# Antibody Fv variants against osmosensory protein A

The target is the STAS domain of osmosensory protein A from Mycobacterium tuberculosis: AQIRAYLHHLATVVTIRGEIDAANVEQISEHVRRFSLGTNPMVLDLSELSHFSGAGISLLCILDEDCRAAGVQWALVASPAVVEQLGGRCDQGEHESMFPMARSVHKALHDL

Starting Fv, with heavy chain (HC) and light chain (LC) each numbered sequentially: VH: EVTLKESGPALVKPTQTLTLTCTFSGFSLSTPYEEVGWIRQPPGKALEWLANINWNDNKYYNPSLKNRLTISKDTSKNQVVLTMTNMDPVDTATYYCARVPPFTIGVWGQGTMVTVSS VL: DIQMTQSPSSLSASVGDRVTITCLASEDIELLLAWYQQKPGKAPKLLIYAAFALRSGVPSRFSGSGSGTDYTLTISSLQPEDFATYYCQQKHPGIMTFGGGTKVEIK

Predicted structure:
Amino acid sequence: AQIRAYLHHLATVVTIRGEIDAANVEQISEHVRRFSLGTNPMVLDLSELSHFSGAGISLLCILDEDCRAAGVQWALVASPAVVEQLGGRCDQGEHESMFPMARSVHKALHDL
Amino acid sequence: EVTLKESGPALVKPTQTLTLTCTFSGFSLSTPYEEVGWIRQPPGKALEWLANINWNDNKYYNPSLKNRLTISKDTSKNQVVLTMTNMDPVDTATYYCARVPPFTIGVWGQGTMVTVSS
Amino acid sequence: DIQMTQSPSSLSASVGDRVTITCLASEDIELLLAWYQQKPGKAPKLLIYAAFALRSGVPSRFSGSGSGTDYTLTISSLQPEDFATYYCQQKHPGIMTFGGGTKVEIK
């Protein structure tokens, strides 16, 4: 997986390309957590992932907890593959996202 | 700083209904993706989850206790209320409320001891 | 309904010992496991989430590992403040379950 981060309008945008699965999610999480040490809002951009397994939800859990603990807002930009995996772990029948989601990085930055 | 505090009776007689109130600060159940839950612990025993209520008023109950539990919220007061019917001495426990992210329990109240005896 | 089996139920150890606690889930929980520490008379505290992620402020002597159904909490060098009861926990779907706890006592 390739991880890139940049600052835009005082928000940190972290983009991940390639694959996220059980074999690499811990290493990816360690890198992503370095960017959540600040006070800036965060956008996790997963829109260009080629693969996302159910183990990848652990990365979202980590970022959500870190942001809650720091009082920092964040947003997830998801591909259809990410949305499908979240649907398999949703509370029954509600169809609501467990994490704050945006349709694009641009929309996430506007809403933050 | 996020804090939660439980309040309610310290002593309840068998068959009575227990009502516990969680008053919290540092977050609101009007904010999307927020959730508050209740967990209990009998003296010297393991933790047992009871119920959760989220920002969207979805409610989740421990299946073994579902017929005895009711959870509700008053978002304007930052309060969550748990009601448990038909109390029995085996329900003697410390009752905790907590801020509950999707898969964890991030912040716990200090707990309140409830004794059920004749 | 996912069952969490935690072992051992208790252990005695000395300051400086390496301590290992295990948690077995009845089905694959895909790293969505949390570890809590509880001292007598106190509420539990979250130590580790997502099986391996340390919460801010948790000492680095704590670590979590595992995958699938098998998960482990390790304390690399036990300190006096680590004598406590430890719990694992998962949530699926909408139902939380805890392990039975592991009491770590001074020897």

All structures and outcomes below come from computational prediction, and none has been measured in an assay.

## LC P93→R

LC P93→R is expected to leave affinity unchanged, so the starting design remains the current lead. The CDR-L3 proline only grazes target C90 and D91. Arginine hydrogen-bonds to the backbone of the target G88–C90 loop and forms a salt bridge with D91, yet these additions bring no clear benefit here.

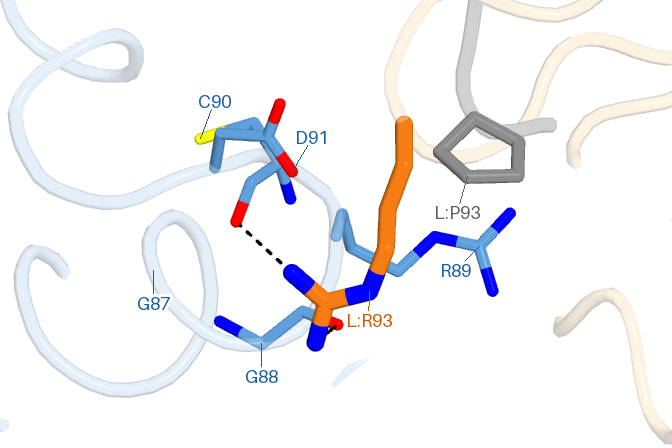
LC P93→R beside target G87–D91, with the old side chain gray, the new one orange and target residues blue. The close-ups each come from a single predicted structure, whose polar contacts are dashed; the text counts only contacts that most of the models share.

## LC E30→D

Predicted affinity holds steady with LC E30→D, which is not kept. The CDR-L1 glutamate rests against target G54, while the shorter aspartate also meets A55 and forms a salt bridge with R89. The cost of stripping water from the charges may offset their attraction.

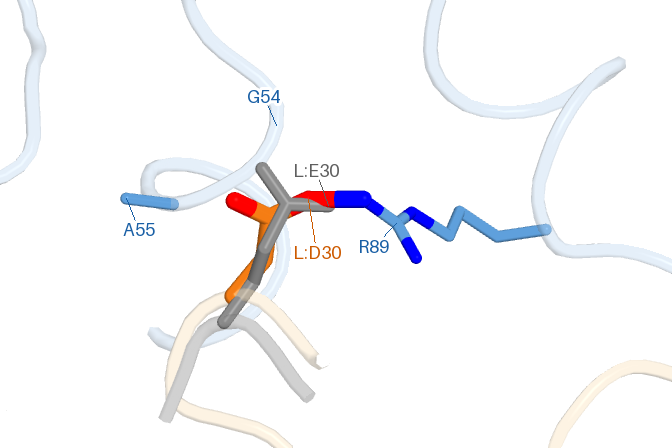
LC E30→D near target G54, A55 and R89.

## LC Y49→H, F52→Y and L54→D

Together, LC Y49→H, F52→Y and L54→D are expected to reduce affinity greatly, and they are discarded. In the current lead, LC Y49 and F52 both lie against target I62, LC Y49 hydrogen-bonds to target R33 and D66, and the LC L54 backbone also bonds to target R33. The variant cannot be placed reliably on the target. Making this patch more polar may be harmful, but no single edit can be blamed.

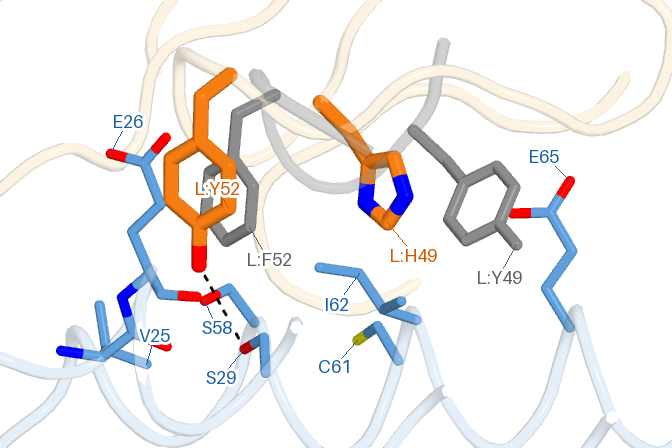
LC Y49→H and F52→Y with target residues including E26, I62 and E65.

## LC Y49→R

The framework edit LC Y49→R is expected to hurt, and tyrosine stays. Arginine forms salt bridges with target E65 and D66, but gives up the ring's packing against I62 and E65. It also puts positive charge beside target R33, formerly a hydrogen-bond partner. Lost packing and repulsion probably outweigh the new charge pairing.

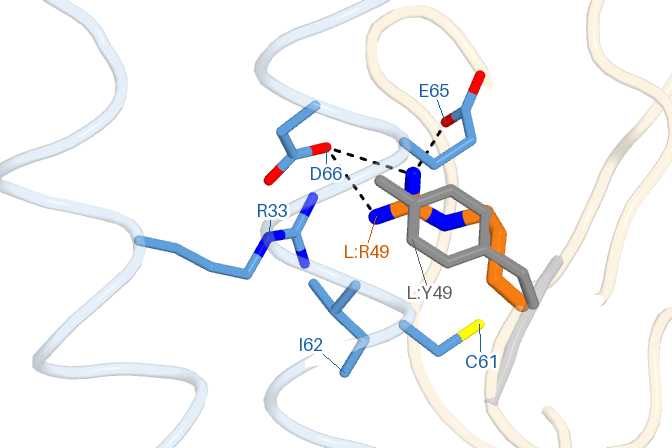
LC Y49→R among target R33, C61, I62, E65 and D66.

## HC W55→N

HC W55→N makes no appreciable difference to predicted affinity and is set aside. Neither residue at this CDR-H2 position holds a consistent target contact in this background, which may be why removing the large ring costs little.

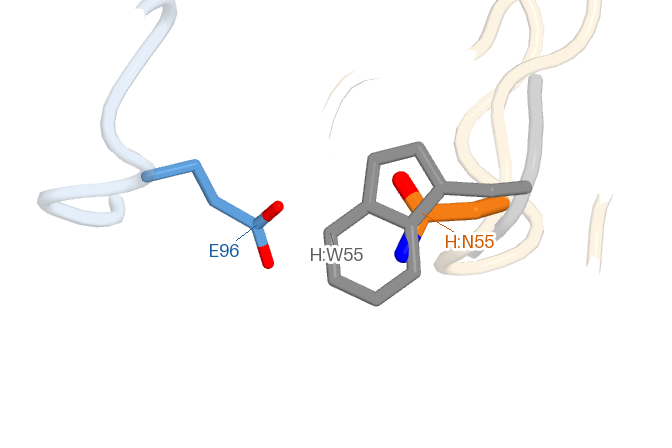
HC W55→N near target E96.

## HC N58→R

HC N58→R is expected neither to help nor to hurt, leaving the current lead in place. Asparagine hydrogen-bonds to target E96, whereas arginine lies against G93 and bonds to its backbone. The exchange of polar contacts appears roughly even.

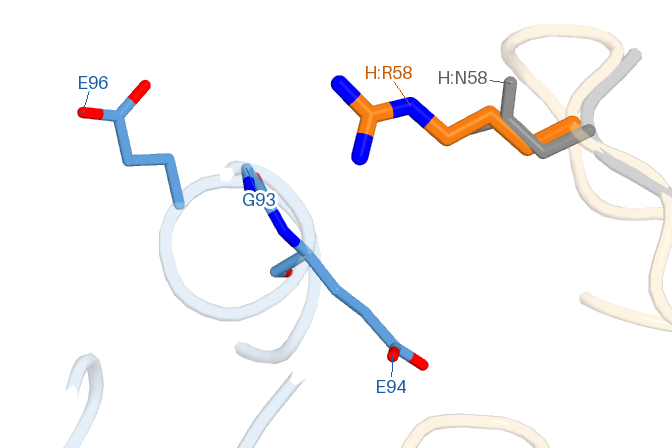
HC N58→R with target G93, E94 and E96.

## HC E35→N with LC E30→D and P93→R

The combination of HC E35→N, LC E30→D and LC P93→R is expected to enhance affinity and becomes the current lead. LC D30 adds a salt bridge with target R89, and LC R93 replaces proline's faint contact with hydrogen bonds to the target G88–C90 backbone. HC position 35 has no stable contact before or after, while HC W55 now engages target S97. Both LC edits are neutral alone, so the gain may need the combination or the removal of the HC charge. This variant cannot distinguish the two.

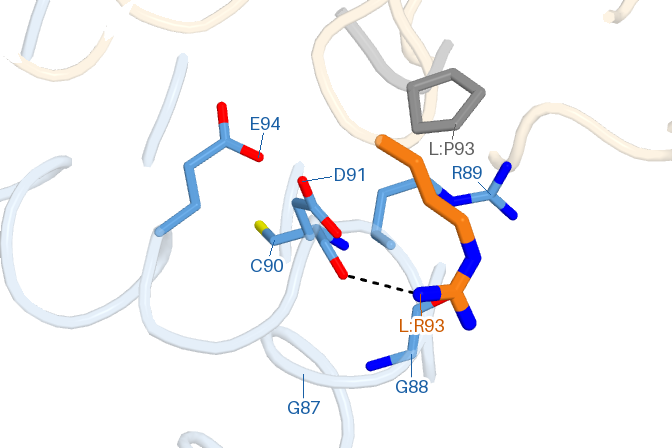
LC P93→R beside target G87–D91 and E94.

## LC R93→S

LC R93→S is expected to reduce affinity, so arginine is retained. Serine preserves the main-chain hydrogen bond with target R89 but loses the bonds to G88 and C90 and the packing on C90. Elsewhere, HC Y33 loses its bond to target R68. Serine is probably too short to hold the target loop as arginine does.

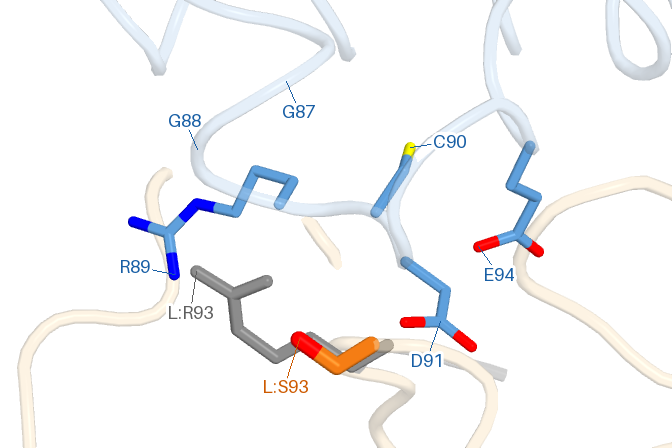
LC R93→S beside target G87–D91 and E94.

## HC Y33→I

In CDR-H1, HC Y33→I is expected to hurt and is dropped. Tyrosine lies along target S97–P100, with its backbone hydrogen-bonded to R68. Isoleucine still covers target M98–P100 and touches R68, but loses that bond and the S97 contact. HC W55 also loses its bond to target S97. A broad aromatic ring seems to fit this surface better than a branched aliphatic group.

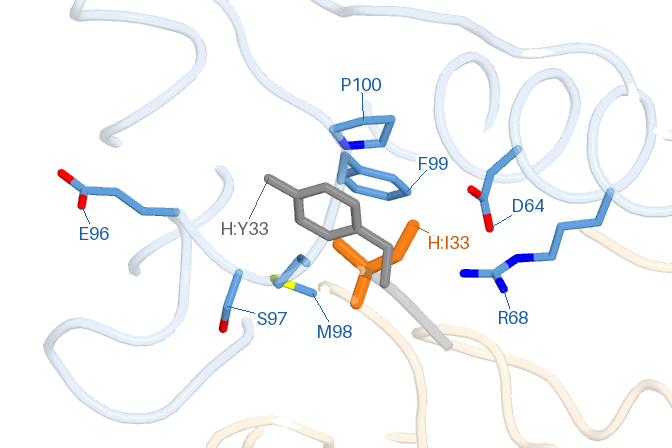
HC Y33→I with target D64, R68 and E96–P100.

## LC A51→G

No change in affinity is predicted for LC A51→G, and alanine stays. Neither residue at this CDR-L2 position engages the target steadily, and the contacts gained and lost elsewhere appear to balance.

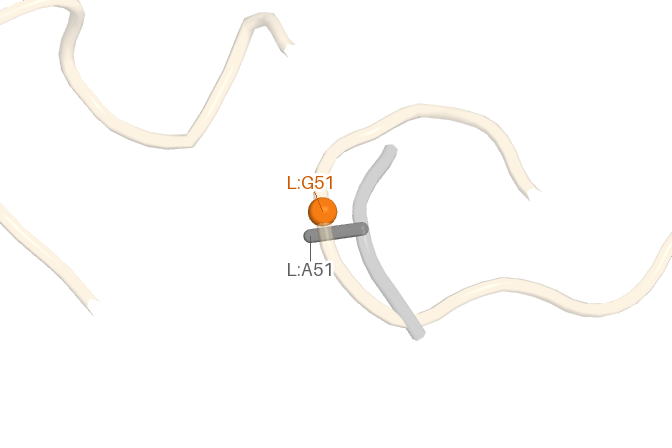
LC A51→G, with no target residue near enough to draw.

## HC F103→W

HC F103→W is expected to be neutral and is not adopted. Both CDR-H3 rings sit against target I57, C61, M98 and F99, suggesting that this hydrophobic patch accepts either aromatic. With tryptophan, HC P101 and T104 gain contact with target E65, while LC R55 loses its salt bridge to it.

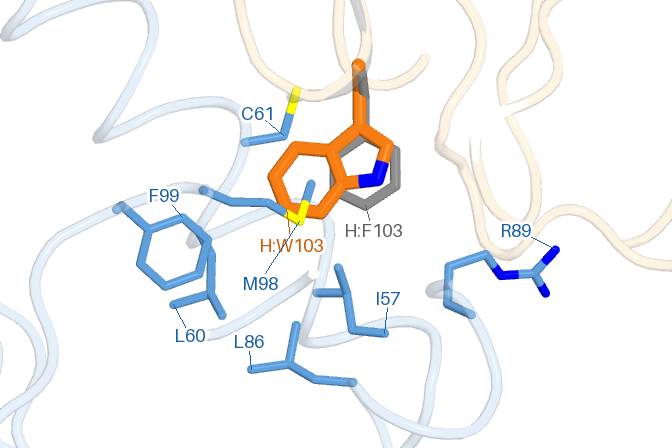
HC F103→W with target residues including I57, C61, M98 and F99.

## LC Y49→Q, F52→S and R93→W

A large loss of affinity is expected from LC Y49→Q, F52→S and R93→W together, and none is carried forward. The edits remove the rings covering target I62 and the arginine that bonds to the G88–C90 loop. No dependable binding arrangement emerges, so the new contacts are unknown. Weakening separate parts of the interface at once is a plausible cause, though each edit's share is unresolved.

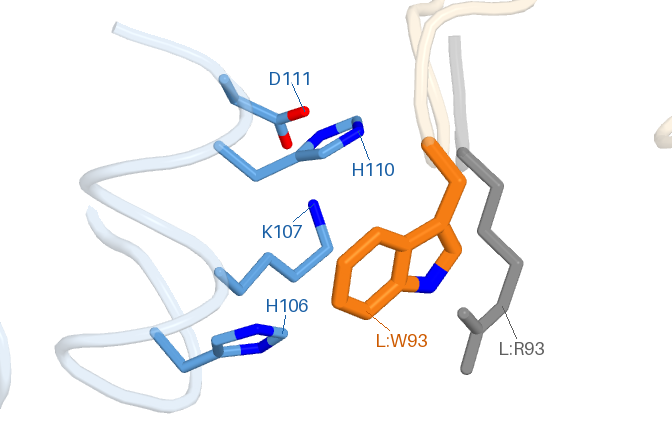
LC R93→W with target H106, K107, H110 and D111, the current lead superimposed on the variant.

## HC N56→L

HC N56→L leaves predicted affinity about where it is, and the current lead stands. Asparagine and leucine both merely brush target S97, so the added hydrophobic surface probably has little to bury against.

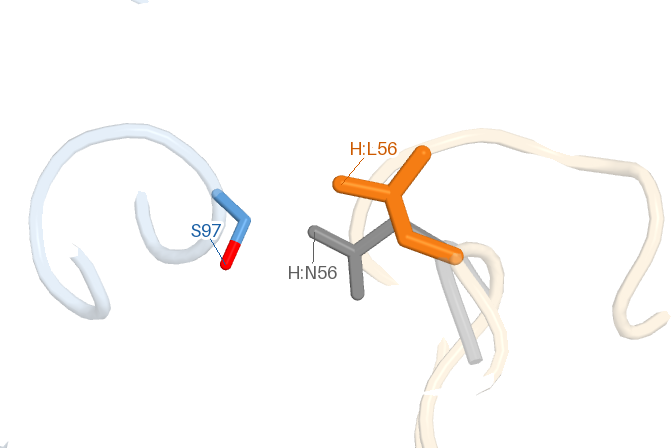
HC N56→L near target S97.

## LC D30→E

The reversion LC D30→E is expected to have little effect, and aspartate is kept. Glutamate no longer packs against target A55 or R89, but in this background it retains the R89 salt bridge and the G54 contact. Either acid seems to serve, so the earlier combined gain is unlikely to depend on aspartate.

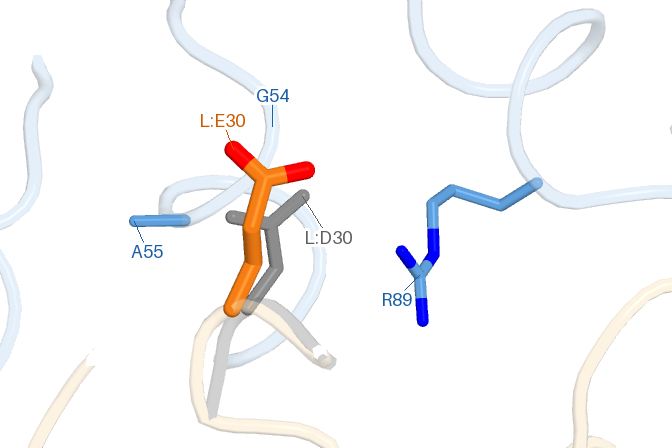
LC D30→E near target G54, A55 and R89.

## HC Y60→S

HC Y60→S is expected to help slightly and joins the current lead. The CDR-H2 tyrosine leans on target E94, whereas serine makes no lasting contact. Hydrogen bonds from LC L54 to target R33 and from LC R93 to target C90 also disappear. These losses do not explain the small gain.

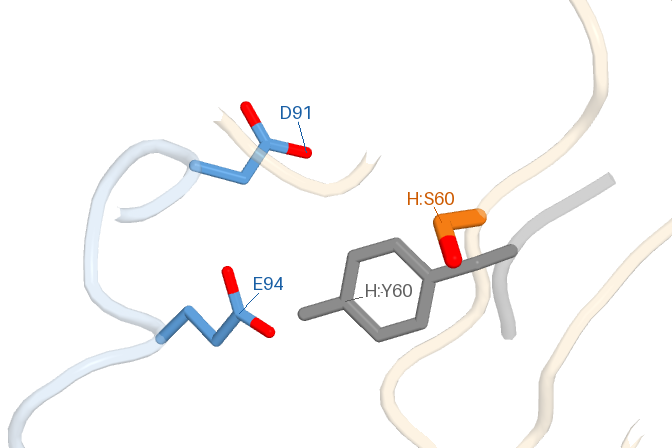
HC Y60→S with target D91 and E94.

## HC F103→G with LC D30→Y and G94→H

Combining HC F103→G, LC D30→Y and LC G94→H is expected to reduce affinity sharply, and the variant is rejected. Glycine vacates the hydrophobic patch around target I57 and M98, only skimming C61. LC Y30 still touches target G54 and R89 but cannot form the salt bridge. New hydrogen bonds from LC H94 to target D91, and from CDR-H2 asparagines to target E96, do not compensate. The missing ring and charge are likely contributors, although neither is tested alone.

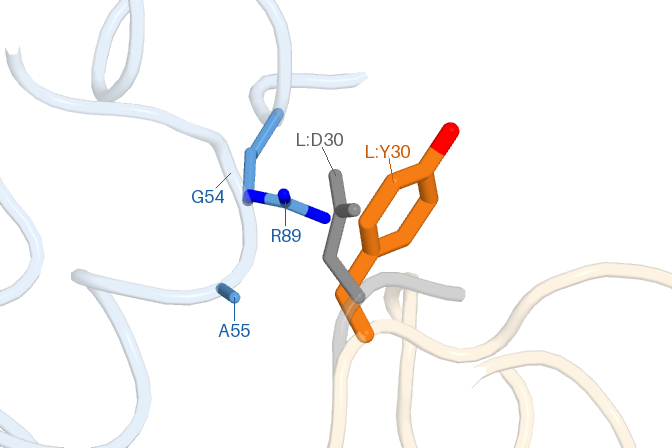
LC D30→Y near target G54, A55 and R89.

## HC P101→L

HC P101→L is expected to enhance affinity and is carried forward. In the current lead, this CDR-H3 proline makes only glancing contact with target D64, E65 and R68. Leucine settles against target R68, plausibly because its longer nonpolar side chain reaches the arginine's aliphatic stem. LC R55 also gains packing against target E65, while LC Y49 loses its hydrogen bond to target R33.

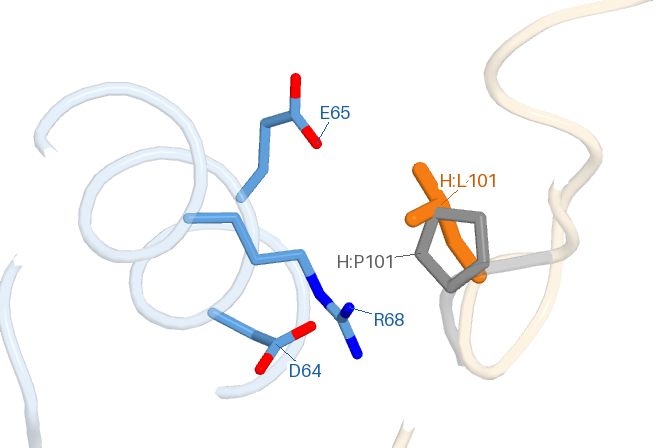
HC P101→L with target D64, E65 and R68.

## HC V100→I

Affinity is expected to stay level with HC V100→I, and valine remains. Neither side chain makes sustained contact with the target, so the extra carbon probably adds nothing to the interface.

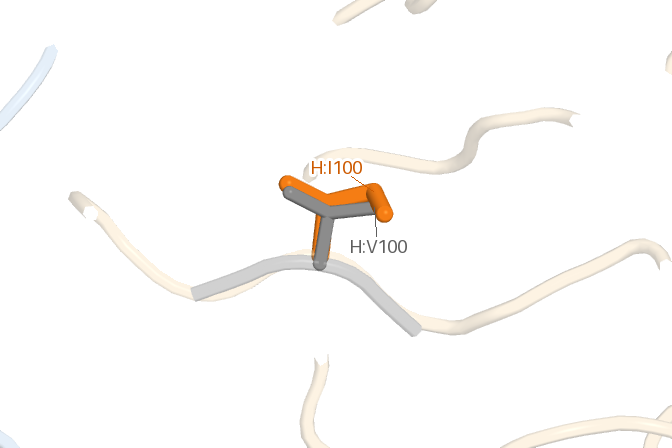
HC V100→I, with no target residue near enough to draw.

## HC N35→E

The reversion HC N35→E has no clear effect on predicted affinity, and asparagine is retained. Asparagine has no stable target partner, while glutamate brings a like charge near target E94 at no evident cost. Removing this charge is therefore unlikely to explain the earlier combined gain by itself, although the background has since changed.

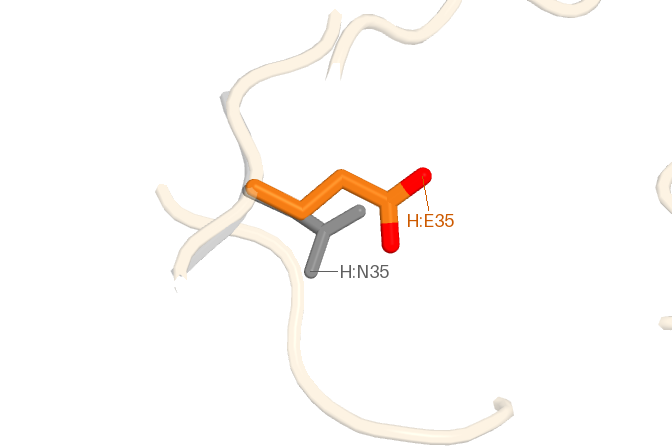
HC N35→E, with no target residue near enough to draw.

## Final design and target preferences

The best design carries HC E35→N, Y60→S and P101→L with LC E30→D and P93→R. Its interface is modelled with confidence, and its affinity is expected to be far higher than that of the starting Fv.

Final sequence: VH: EVTLKESGPALVKPTQTLTLTCTFSGFSLSTPYENVGWIRQPPGKALEWLANINWNDNKSYNPSLKNRLTISKDTSKNQVVLTMTNMDPVDTATYYCARVLPFTIGVWGQGTMVTVSS VL: DIQMTQSPSSLSASVGDRVTITCLASEDIDLLLAWYQQKPGKAPKLLIYAAFALRSGVPSRFSGSGSGTDYTLTISSLQPEDFATYYCQQKHRGIMTFGGGTKVEIK

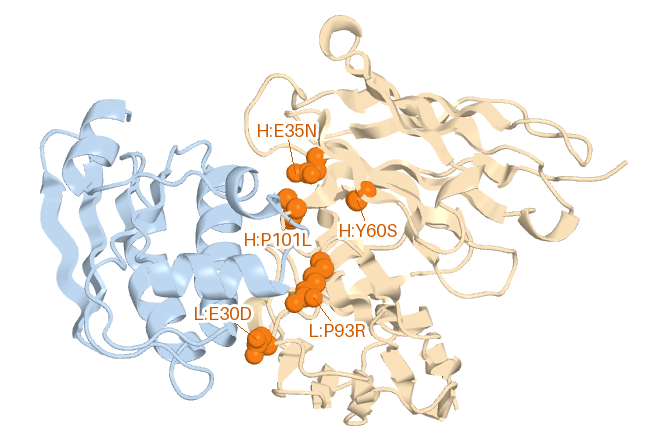
The final complex, with the target pale blue, the Fv pale orange and side chains that differ from the start as orange spheres.

The predictions favor aromatic side chains over the target's nonpolar surfaces. These are tyrosine at HC 33 along target S97–P100, phenylalanine or tryptophan at HC 103 against target I57, C61, M98 and F99, and tyrosine at LC 49 against target I62 and E65. LC F52 also covers target I62, though it is never edited alone. Around target R68, they favor leucine at HC 101, alongside the salt bridge from HC E34.

At the target G88–C90 loop, the favored arrangement pairs arginine at LC 93, bonding to the target backbone, with either acid at LC 30 opposite target R89. That arginine brings no gain alone but outperforms serine in the combined design. Serine is slightly preferred to tyrosine at HC 60.

The predictions disfavor isoleucine at HC 33, arginine at LC 49 beside target R33, and combined edits that strip aromatic rings from the interface. Extra salt bridges or hydrogen bonds do not reliably raise predicted affinity, and single edits at positions that stay out of contact change little.